# Designing a nanobody against a DUF1488 family protein

How do you cover a surface where greasy rings lie among charged side chains? Burying a ring is usually favorable, but burying a charge without a partner is costly. That is the problem posed by this site on a DUF1488 family protein from Methylobacterium sp. P1-11. Every structure and binding effect here is computed, not measured.

The target: MLALDAGSAHRSRAYRTFRLDRAGRVCSAEILSAEDDTQARRRARAMVERDAIELWERTRFLGRFEPIVPAIQEPPAR

The starting nanobody: EVQLVESGGGLVQAGGSLRLSCVASGIDIELEFLAWYRQPPGNERDWVATIMPSRTNFADSVKGRFTVSRDNAKNTLYLQMNSLEPEDTATYYCWDVLKKIWGQGTLVTVSS

This is the structural model for those sequences.
Amino acid sequence: MLALDAGSAHRSRAYRTFRLDRAGRVCSAEILSAEDDTQARRRARAMVERDAIELWERTRFLGRFEPIVPAIQEPPAR
Amino acid sequence: EVQLVESGGGLVQAGGSLRLSCVASGIDIELEFLAWYRQPPGNERDWVATIMPSRTNFADSVKGRFTVSRDNAKNTLYLQMNSLEPEDTATYYCWDVLKKIWGQGTLVTVSS
Repeated sequence: MLALDAGSAHRSRAYRTFRLDRAGRVCSAEILSAEDDTQARRRARAMVERDAIELWERTRFLGRFEPIVPAIQEPPAR
Repeated sequence: EVQLVESGGGLVQAGGSLRLSCVASGIDIELEFLAWYRQPPGNERDWVATIMPSRTNFADSVKGRFTVSRDNAKNTLYLQMNSLEPEDTATYYCWDVLKKIWGQGTLVTVSS
């Protein structure tokens, strides 16, 4: 079986990543290319900073990745 | 070409209801991530709702009063606004989150 070596057998799939604030407003949205759900989840998790990241493929919800410990306690006015 | 066209705005008394429409072309509304925003006169645009395929998030100021629905056959997103208050007065915009396209807006005026 040549599943991995058939370079054209791997199709890059378009995933959608959304950065959401605590109220559920989408602060940014980007297309994320990945080979499969596992790679997409790993890349989406790496995008997490202050706000949550949601990962979708078309209408399929694949996960929400949140900051484990929010580091910022003050408003950005500073 | 992707277009979003809002309609249904108008003058309504406080406590009243309106339904806004956002008709889409060039995209499939069933597959899109959409949002409603509003711009009160002389102010910045405020977020109202984010519409995802299986879920909607609302700003706190409109929760319980506003709901959304889709009509996939007409490629149309609706915003049902109930218990309207004067502070809901604004131009309402439909927004495609990924394509970053605004509609032209529809004006809602809520009188006391």

Numbering runs sequentially along each chain, without an antibody scheme. Substitutions are always in the nanobody, and target residues are labelled as such. Each design is built from and compared with the reference, the best design so far.

1. Problem: Does L to E at position 98 improve binding, or is it a liability? Solution: It improves predicted binding and becomes the reference. In CDR3, leucine rests against target R16, F18, A29 and E30. Glutamate keeps the F18 contact and forms a salt bridge with R16, which nanobody F33 now also touches. Pairing that positive charge probably outweighs the lost packing.

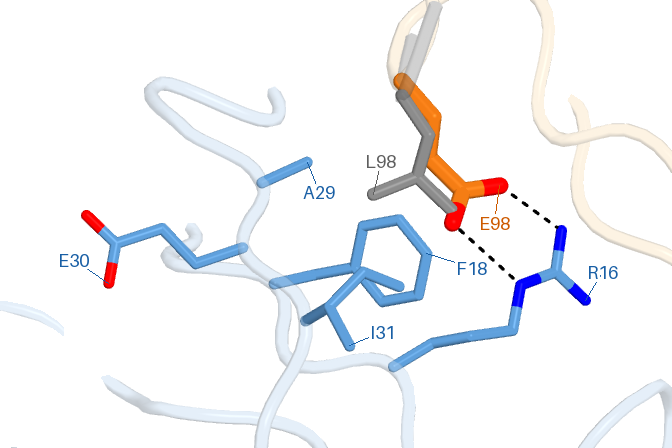
L to E at position 98 near target R16 and F18, with the old side chain gray, the new one orange and target residues blue. In every panel, a dashed line is a polar contact in that particular model; only those that persist from model to model count as bonds in the text.

2. Problem: Which way does affinity move with D to G at position 28, N to R at 57 and V to I at 97? Solution: Downward, in the prediction. In CDR2, R57 gives up a hydrogen bond to the target G24 backbone and pairs with target E54, but approaches positive target R64. Position 28 stays off the interface and 97 keeps its partners. Repulsion may contribute.

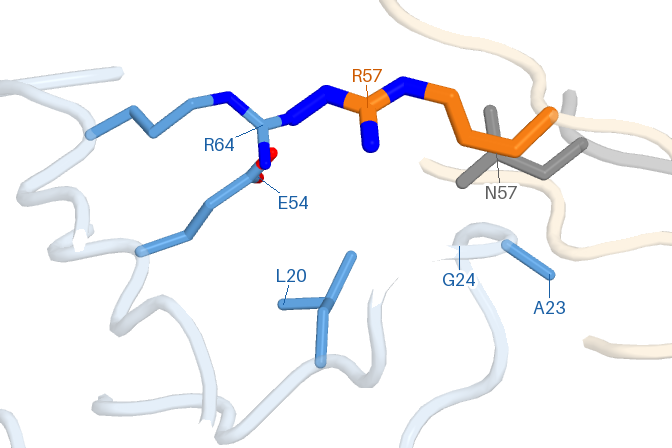
N to R at position 57, near target G24, E54 and R64.

3. Problem: True or false: R to Q at position 55 with E to G at 98 changes binding very little. Solution: False; predicted binding deteriorates sharply. The salt bridges from 55 to target E54 and from 98 to target R16 vanish, as does nanobody L31's backbone hydrogen bond to R16. Nanobody K99 now lies near that unpaired arginine, plausibly repelling it.

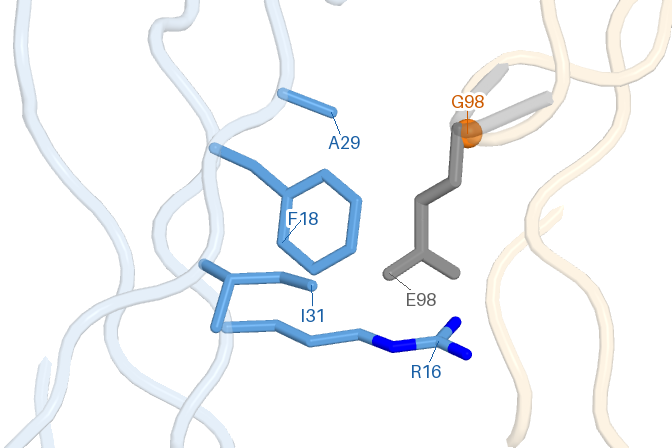
E to G at position 98, near target R16 and F18.

4. Problem: Does L to F at position 31 with E to D at 98 tend to improve or spoil binding? Solution: The pair is predicted to spoil it badly. The shorter aspartate still pairs with target R16 but loses target F18. In CDR1, F31 meets target T59 and forfeits the backbone bond to R16. Keeping the charge is apparently insufficient here.

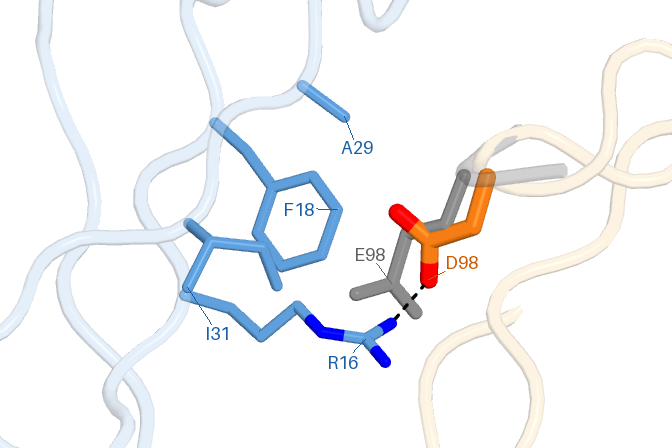
E to D at position 98, near target R16 and F18.

5. Problem: Are R to K at position 55 and N to D at 57 bad news? Solution: Yes, modelled binding suffers greatly. Lysine preserves the bridge to target E54, while aspartate loses the hydrogen bond to target G24. Conservative-looking swaps can still disturb geometry, and either could be responsible.

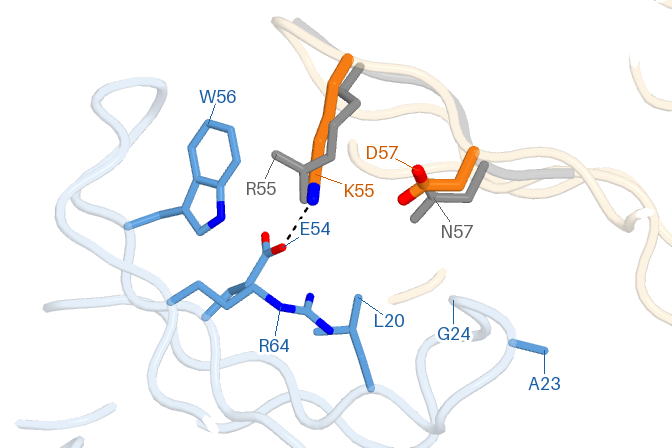
R to K at position 55 and N to D at 57, near target G24 and E54.

6. Problem: Do P to A at position 53 and V to I at 97 compromise binding? Solution: No, they strengthen predicted binding, and both enter the reference. A53 still meets target W56 and T59, and I97 still meets target F18 and V26. Nanobody M52 gains contact with F18, although N57 loses its hydrogen bond. A snugger hydrophobic fit is one possible explanation.

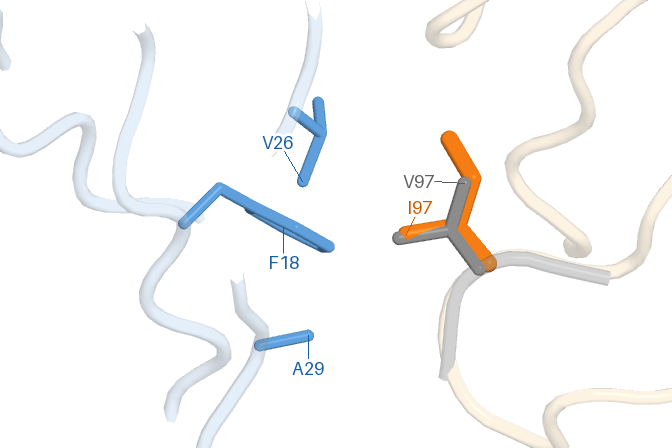
V to I at position 97, near target F18 and V26.

7. Problem: Are E to N at position 30, E to D at 32 and N to T at 57 a help or a liability? Solution: A predicted help, and all three are carried forward. Positions 30 and 32 only graze target T59 and R16, before and after, and T57 sits more loosely by target G24. Nanobody R55 is no longer near target R64, perhaps easing repulsion, but the contacts explain little else.

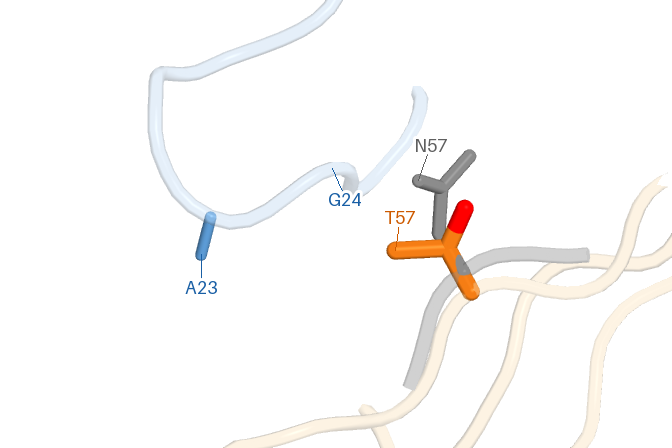
N to T at position 57, near target A23 and G24.

8. Problem: Where does affinity go with I to F at position 97? Solution: Steeply downward in the model. Phenylalanine keeps target V26 but loses target F18, and neighboring nanobody E98 loses F18 too. The rigid ring seems too bulky for a space that suits isoleucine.

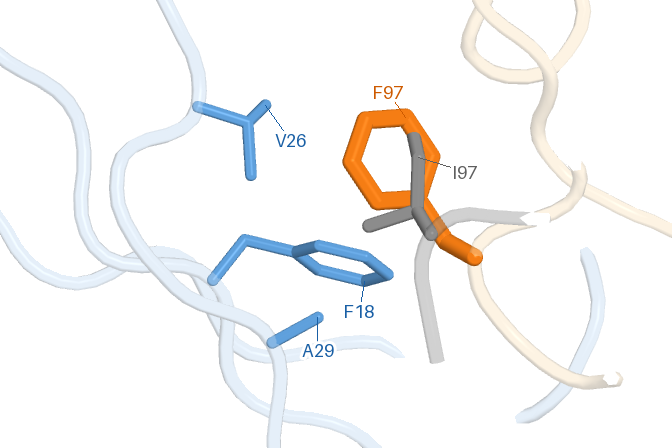
I to F at position 97, near target F18 and V26.

9. Problem: True or false: A to G at position 53, E to L at 98 and K to Q at 100 make little difference. Solution: False; computed binding falls heavily. G53 hardly reaches target W56, L98 cannot form the salt bridge with target R16, and Q100 loses a faint contact with target A29. Reversing design 1 probably accounts for part of this.

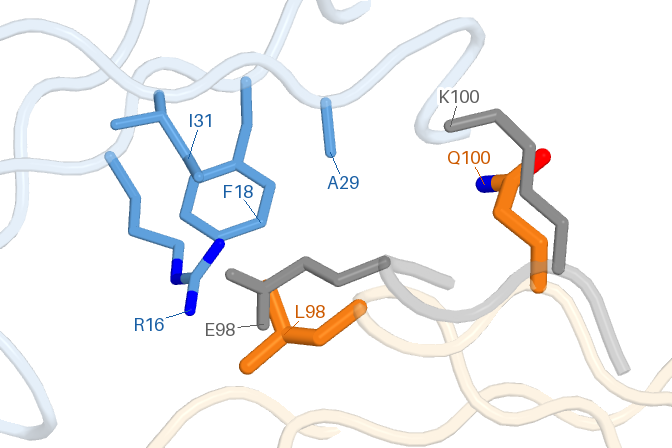
E to L at position 98 and K to Q at 100, near target R16, F18 and A29.

10. Problem: Would L to F at position 31, F to Y at 33 and I to L at 97 improve or spoil binding? Solution: They spoil predicted binding severely. The original side chains together cover target R16, F18, V26, W56 and R58. The variant cannot be placed reliably, so its contacts offer no explanation.

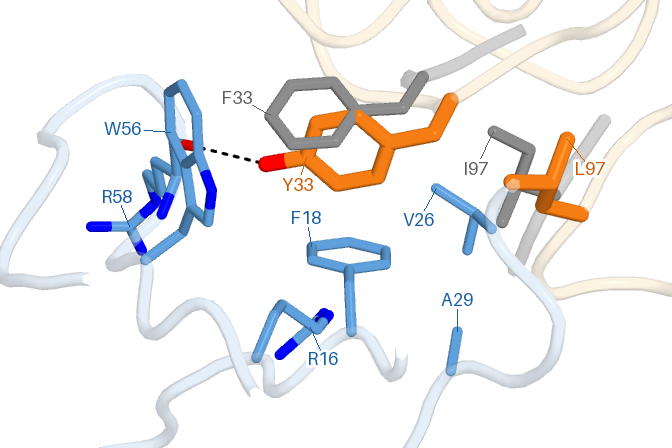
F to Y at position 33 and I to L at 97, near target F18, V26 and W56.

11. Problem: Is it bad news to combine T to R at position 57, F to Y at 58 and E to I at 98? Solution: Yes, predicted binding suffers. R57 again pairs with target E54 while nearing target R64, and Y58 remains peripheral. I98 touches target R16 and F18 but cannot offset the arginine's charge, a likely cost.

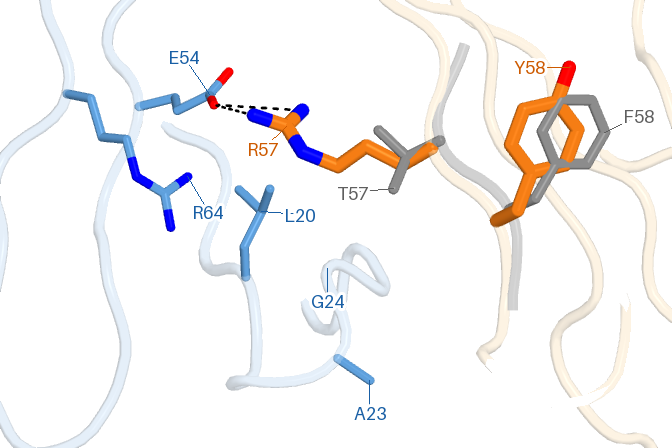
T to R at position 57 and F to Y at 58, near target A23, E54 and R64.

12. Problem: Does F to L at position 58 compromise binding? Solution: No, predicted binding is about the same, and the reference stays. A glancing contact with target A23 disappears, along with nanobody T50's hydrogen bond to target G24. Neither appears essential.

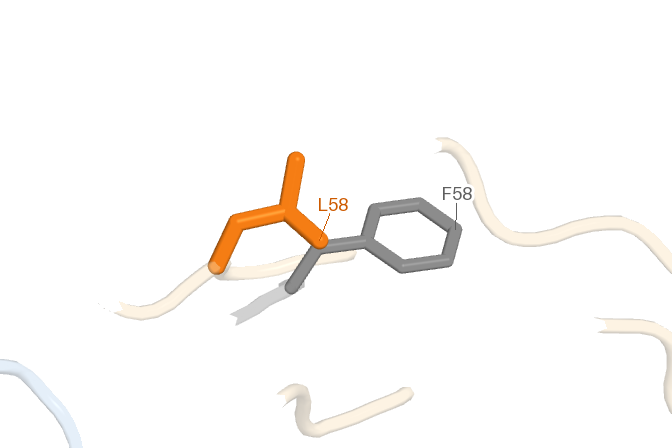
F to L at position 58, with no target residue close enough to draw.

13. Problem: Is R to I at position 55 an improvement or a liability? Solution: A major predicted liability. Isoleucine leans on target W56 but abandons the salt bridge with target E54. This lone substitution suggests that hydrophobic contact is a poor replacement for the charge pair.

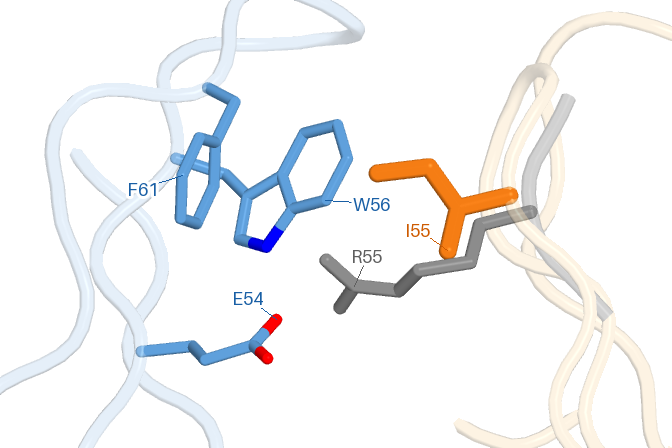
R to I at position 55, near target E54 and W56.

14. Problem: Which way does L to I at position 31 move affinity? Solution: Hardly anywhere in the prediction, so the reference stands. Isoleucine loses contact with target R58 but preserves the backbone bond to target R16, which may be the more important interaction.

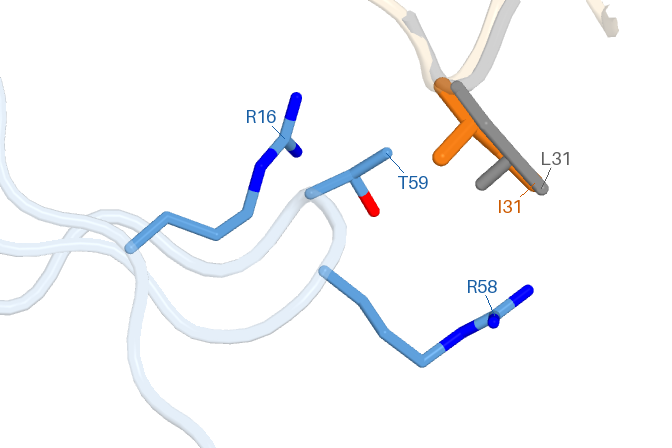
L to I at position 31, near target R16 and R58.

15. Problem: True or false: F to H at position 33 with I to G at 97 leaves binding nearly unchanged. Solution: False; modelled binding is far weaker, and no trustworthy arrangement emerges. Both original residues cover target F18. A more polar ring and a missing side chain plausibly strip away that hydrophobic cover.

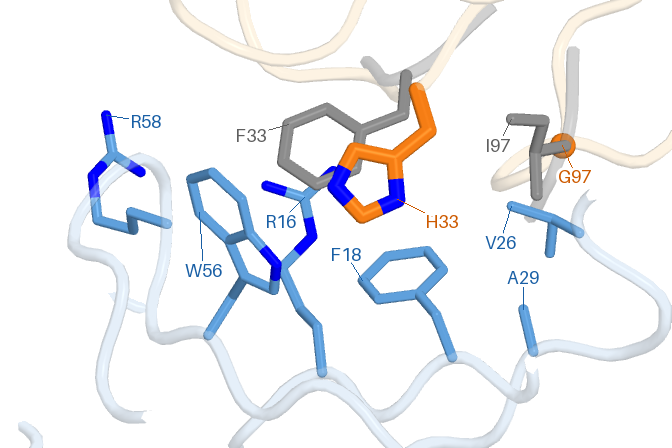
F to H at position 33 and I to G at 97, overlaid on the reference pose near target F18, V26 and W56.

16. Problem: Do D to Y at position 32 and M to Y at 52 tend to help or spoil binding? Solution: They are predicted to spoil it considerably. Y32 makes no lasting contact. Y52 keeps target F18 and W56 and adds a hydrogen bond to the target R58 backbone, but nanobody L31's bond to target R16 breaks. The extra bulk may displace CDR1.

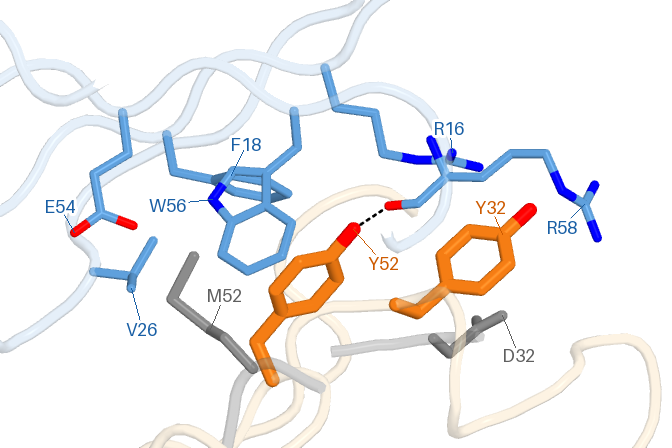
M to Y at position 52 and D to Y at 32, near target R16, W56 and R58.

17. Problem: Are F to Y at position 33 and E to T at 98 bad news? Solution: Yes, very bad for predicted binding. Tyrosine retains the ring's contacts and bonds to the target R58 backbone, but target R16 loses both its salt bridge and its bond to nanobody L31. The new bond apparently cannot compensate.

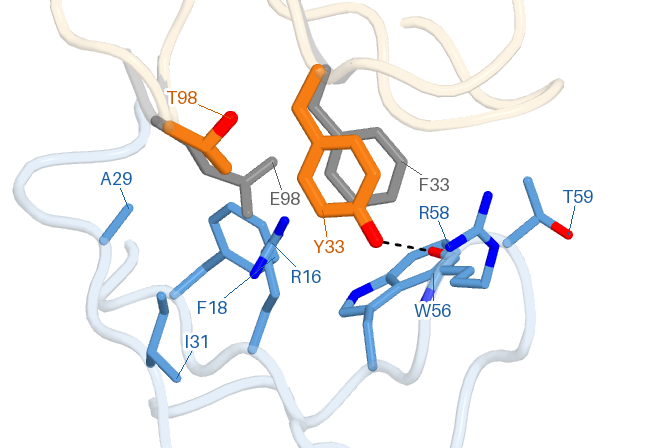
F to Y at position 33 and E to T at 98, near target R16, F18 and R58.

18. Problem: Do F to W at position 33 and A to W at 53 compromise binding? Solution: Yes, drastically in the model, which finds no dependable placement. Both positions already touch target W56, so crowding by the larger rings is a reasonable guess.

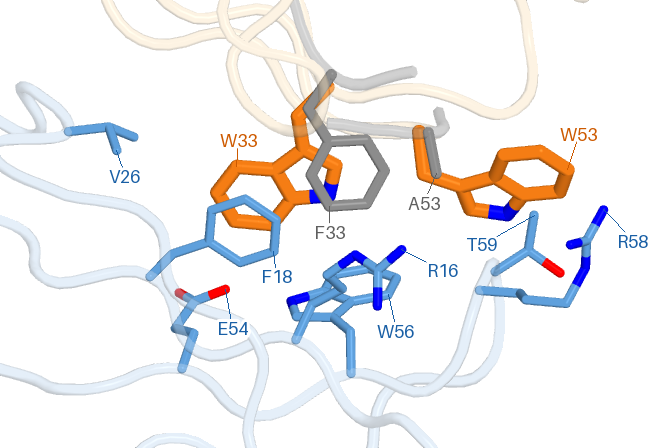
F to W at position 33 and A to W at 53, near target F18, W56 and T59.

19. Problem: Do M to V at position 52 and T to I at 57 improve binding, or are they a liability? Solution: They are a large predicted liability. I57 settles against target G24, while V52 keeps target W56 but loses target F18. Valine may be too short to span the rings as flexible methionine does.

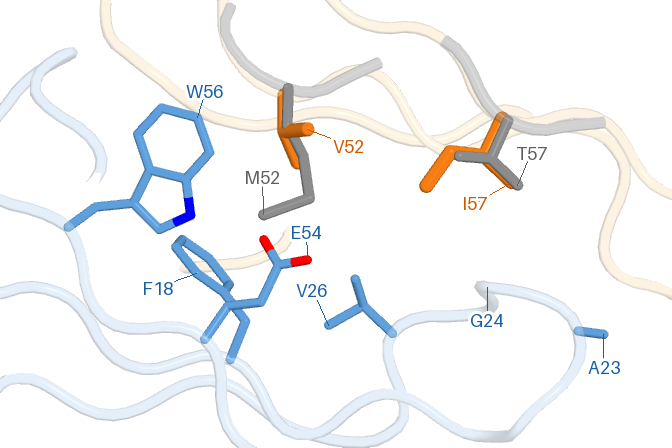
M to V at position 52 and T to I at 57, near target G24 and W56.

The best overall is design 7, which carries the substitutions of designs 1, 6 and 7 and is predicted to bind far better than the start: EVQLVESGGGLVQAGGSLRLSCVASGIDINLDFLAWYRQPPGNERDWVATIMASRTTFADSVKGRFTVSRDNAKNTLYLQMNSLEPEDTATYYCWDIEKKIWGQGTLVTVSS

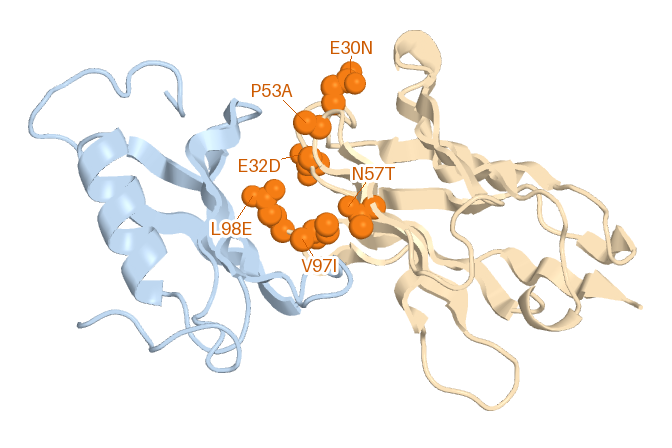
The final complex, with the target pale blue, the nanobody pale orange and side chains that differ from the start as orange spheres.

What does this target want? The predictions favor a fitted hydrophobic center with charge partners beside it. Nanobody F33, M52, A53 and I97 cover target F18, V26 and W56, while framework Y37 and W47 meet the target loop around R25. Glutamate at 98 pairs with target R16, and arginine at 55 with target E54. Leucine or isoleucine at 31 preserves a backbone bond to R16, and position 58 tolerates leucine.

The clearest things to avoid are an aromatic ring at 97 and a hydrophobic replacement for R55. Replacing F33, M52 or E98, or putting a charge at 57, also accompanies weaker predicted binding, though always alongside other substitutions.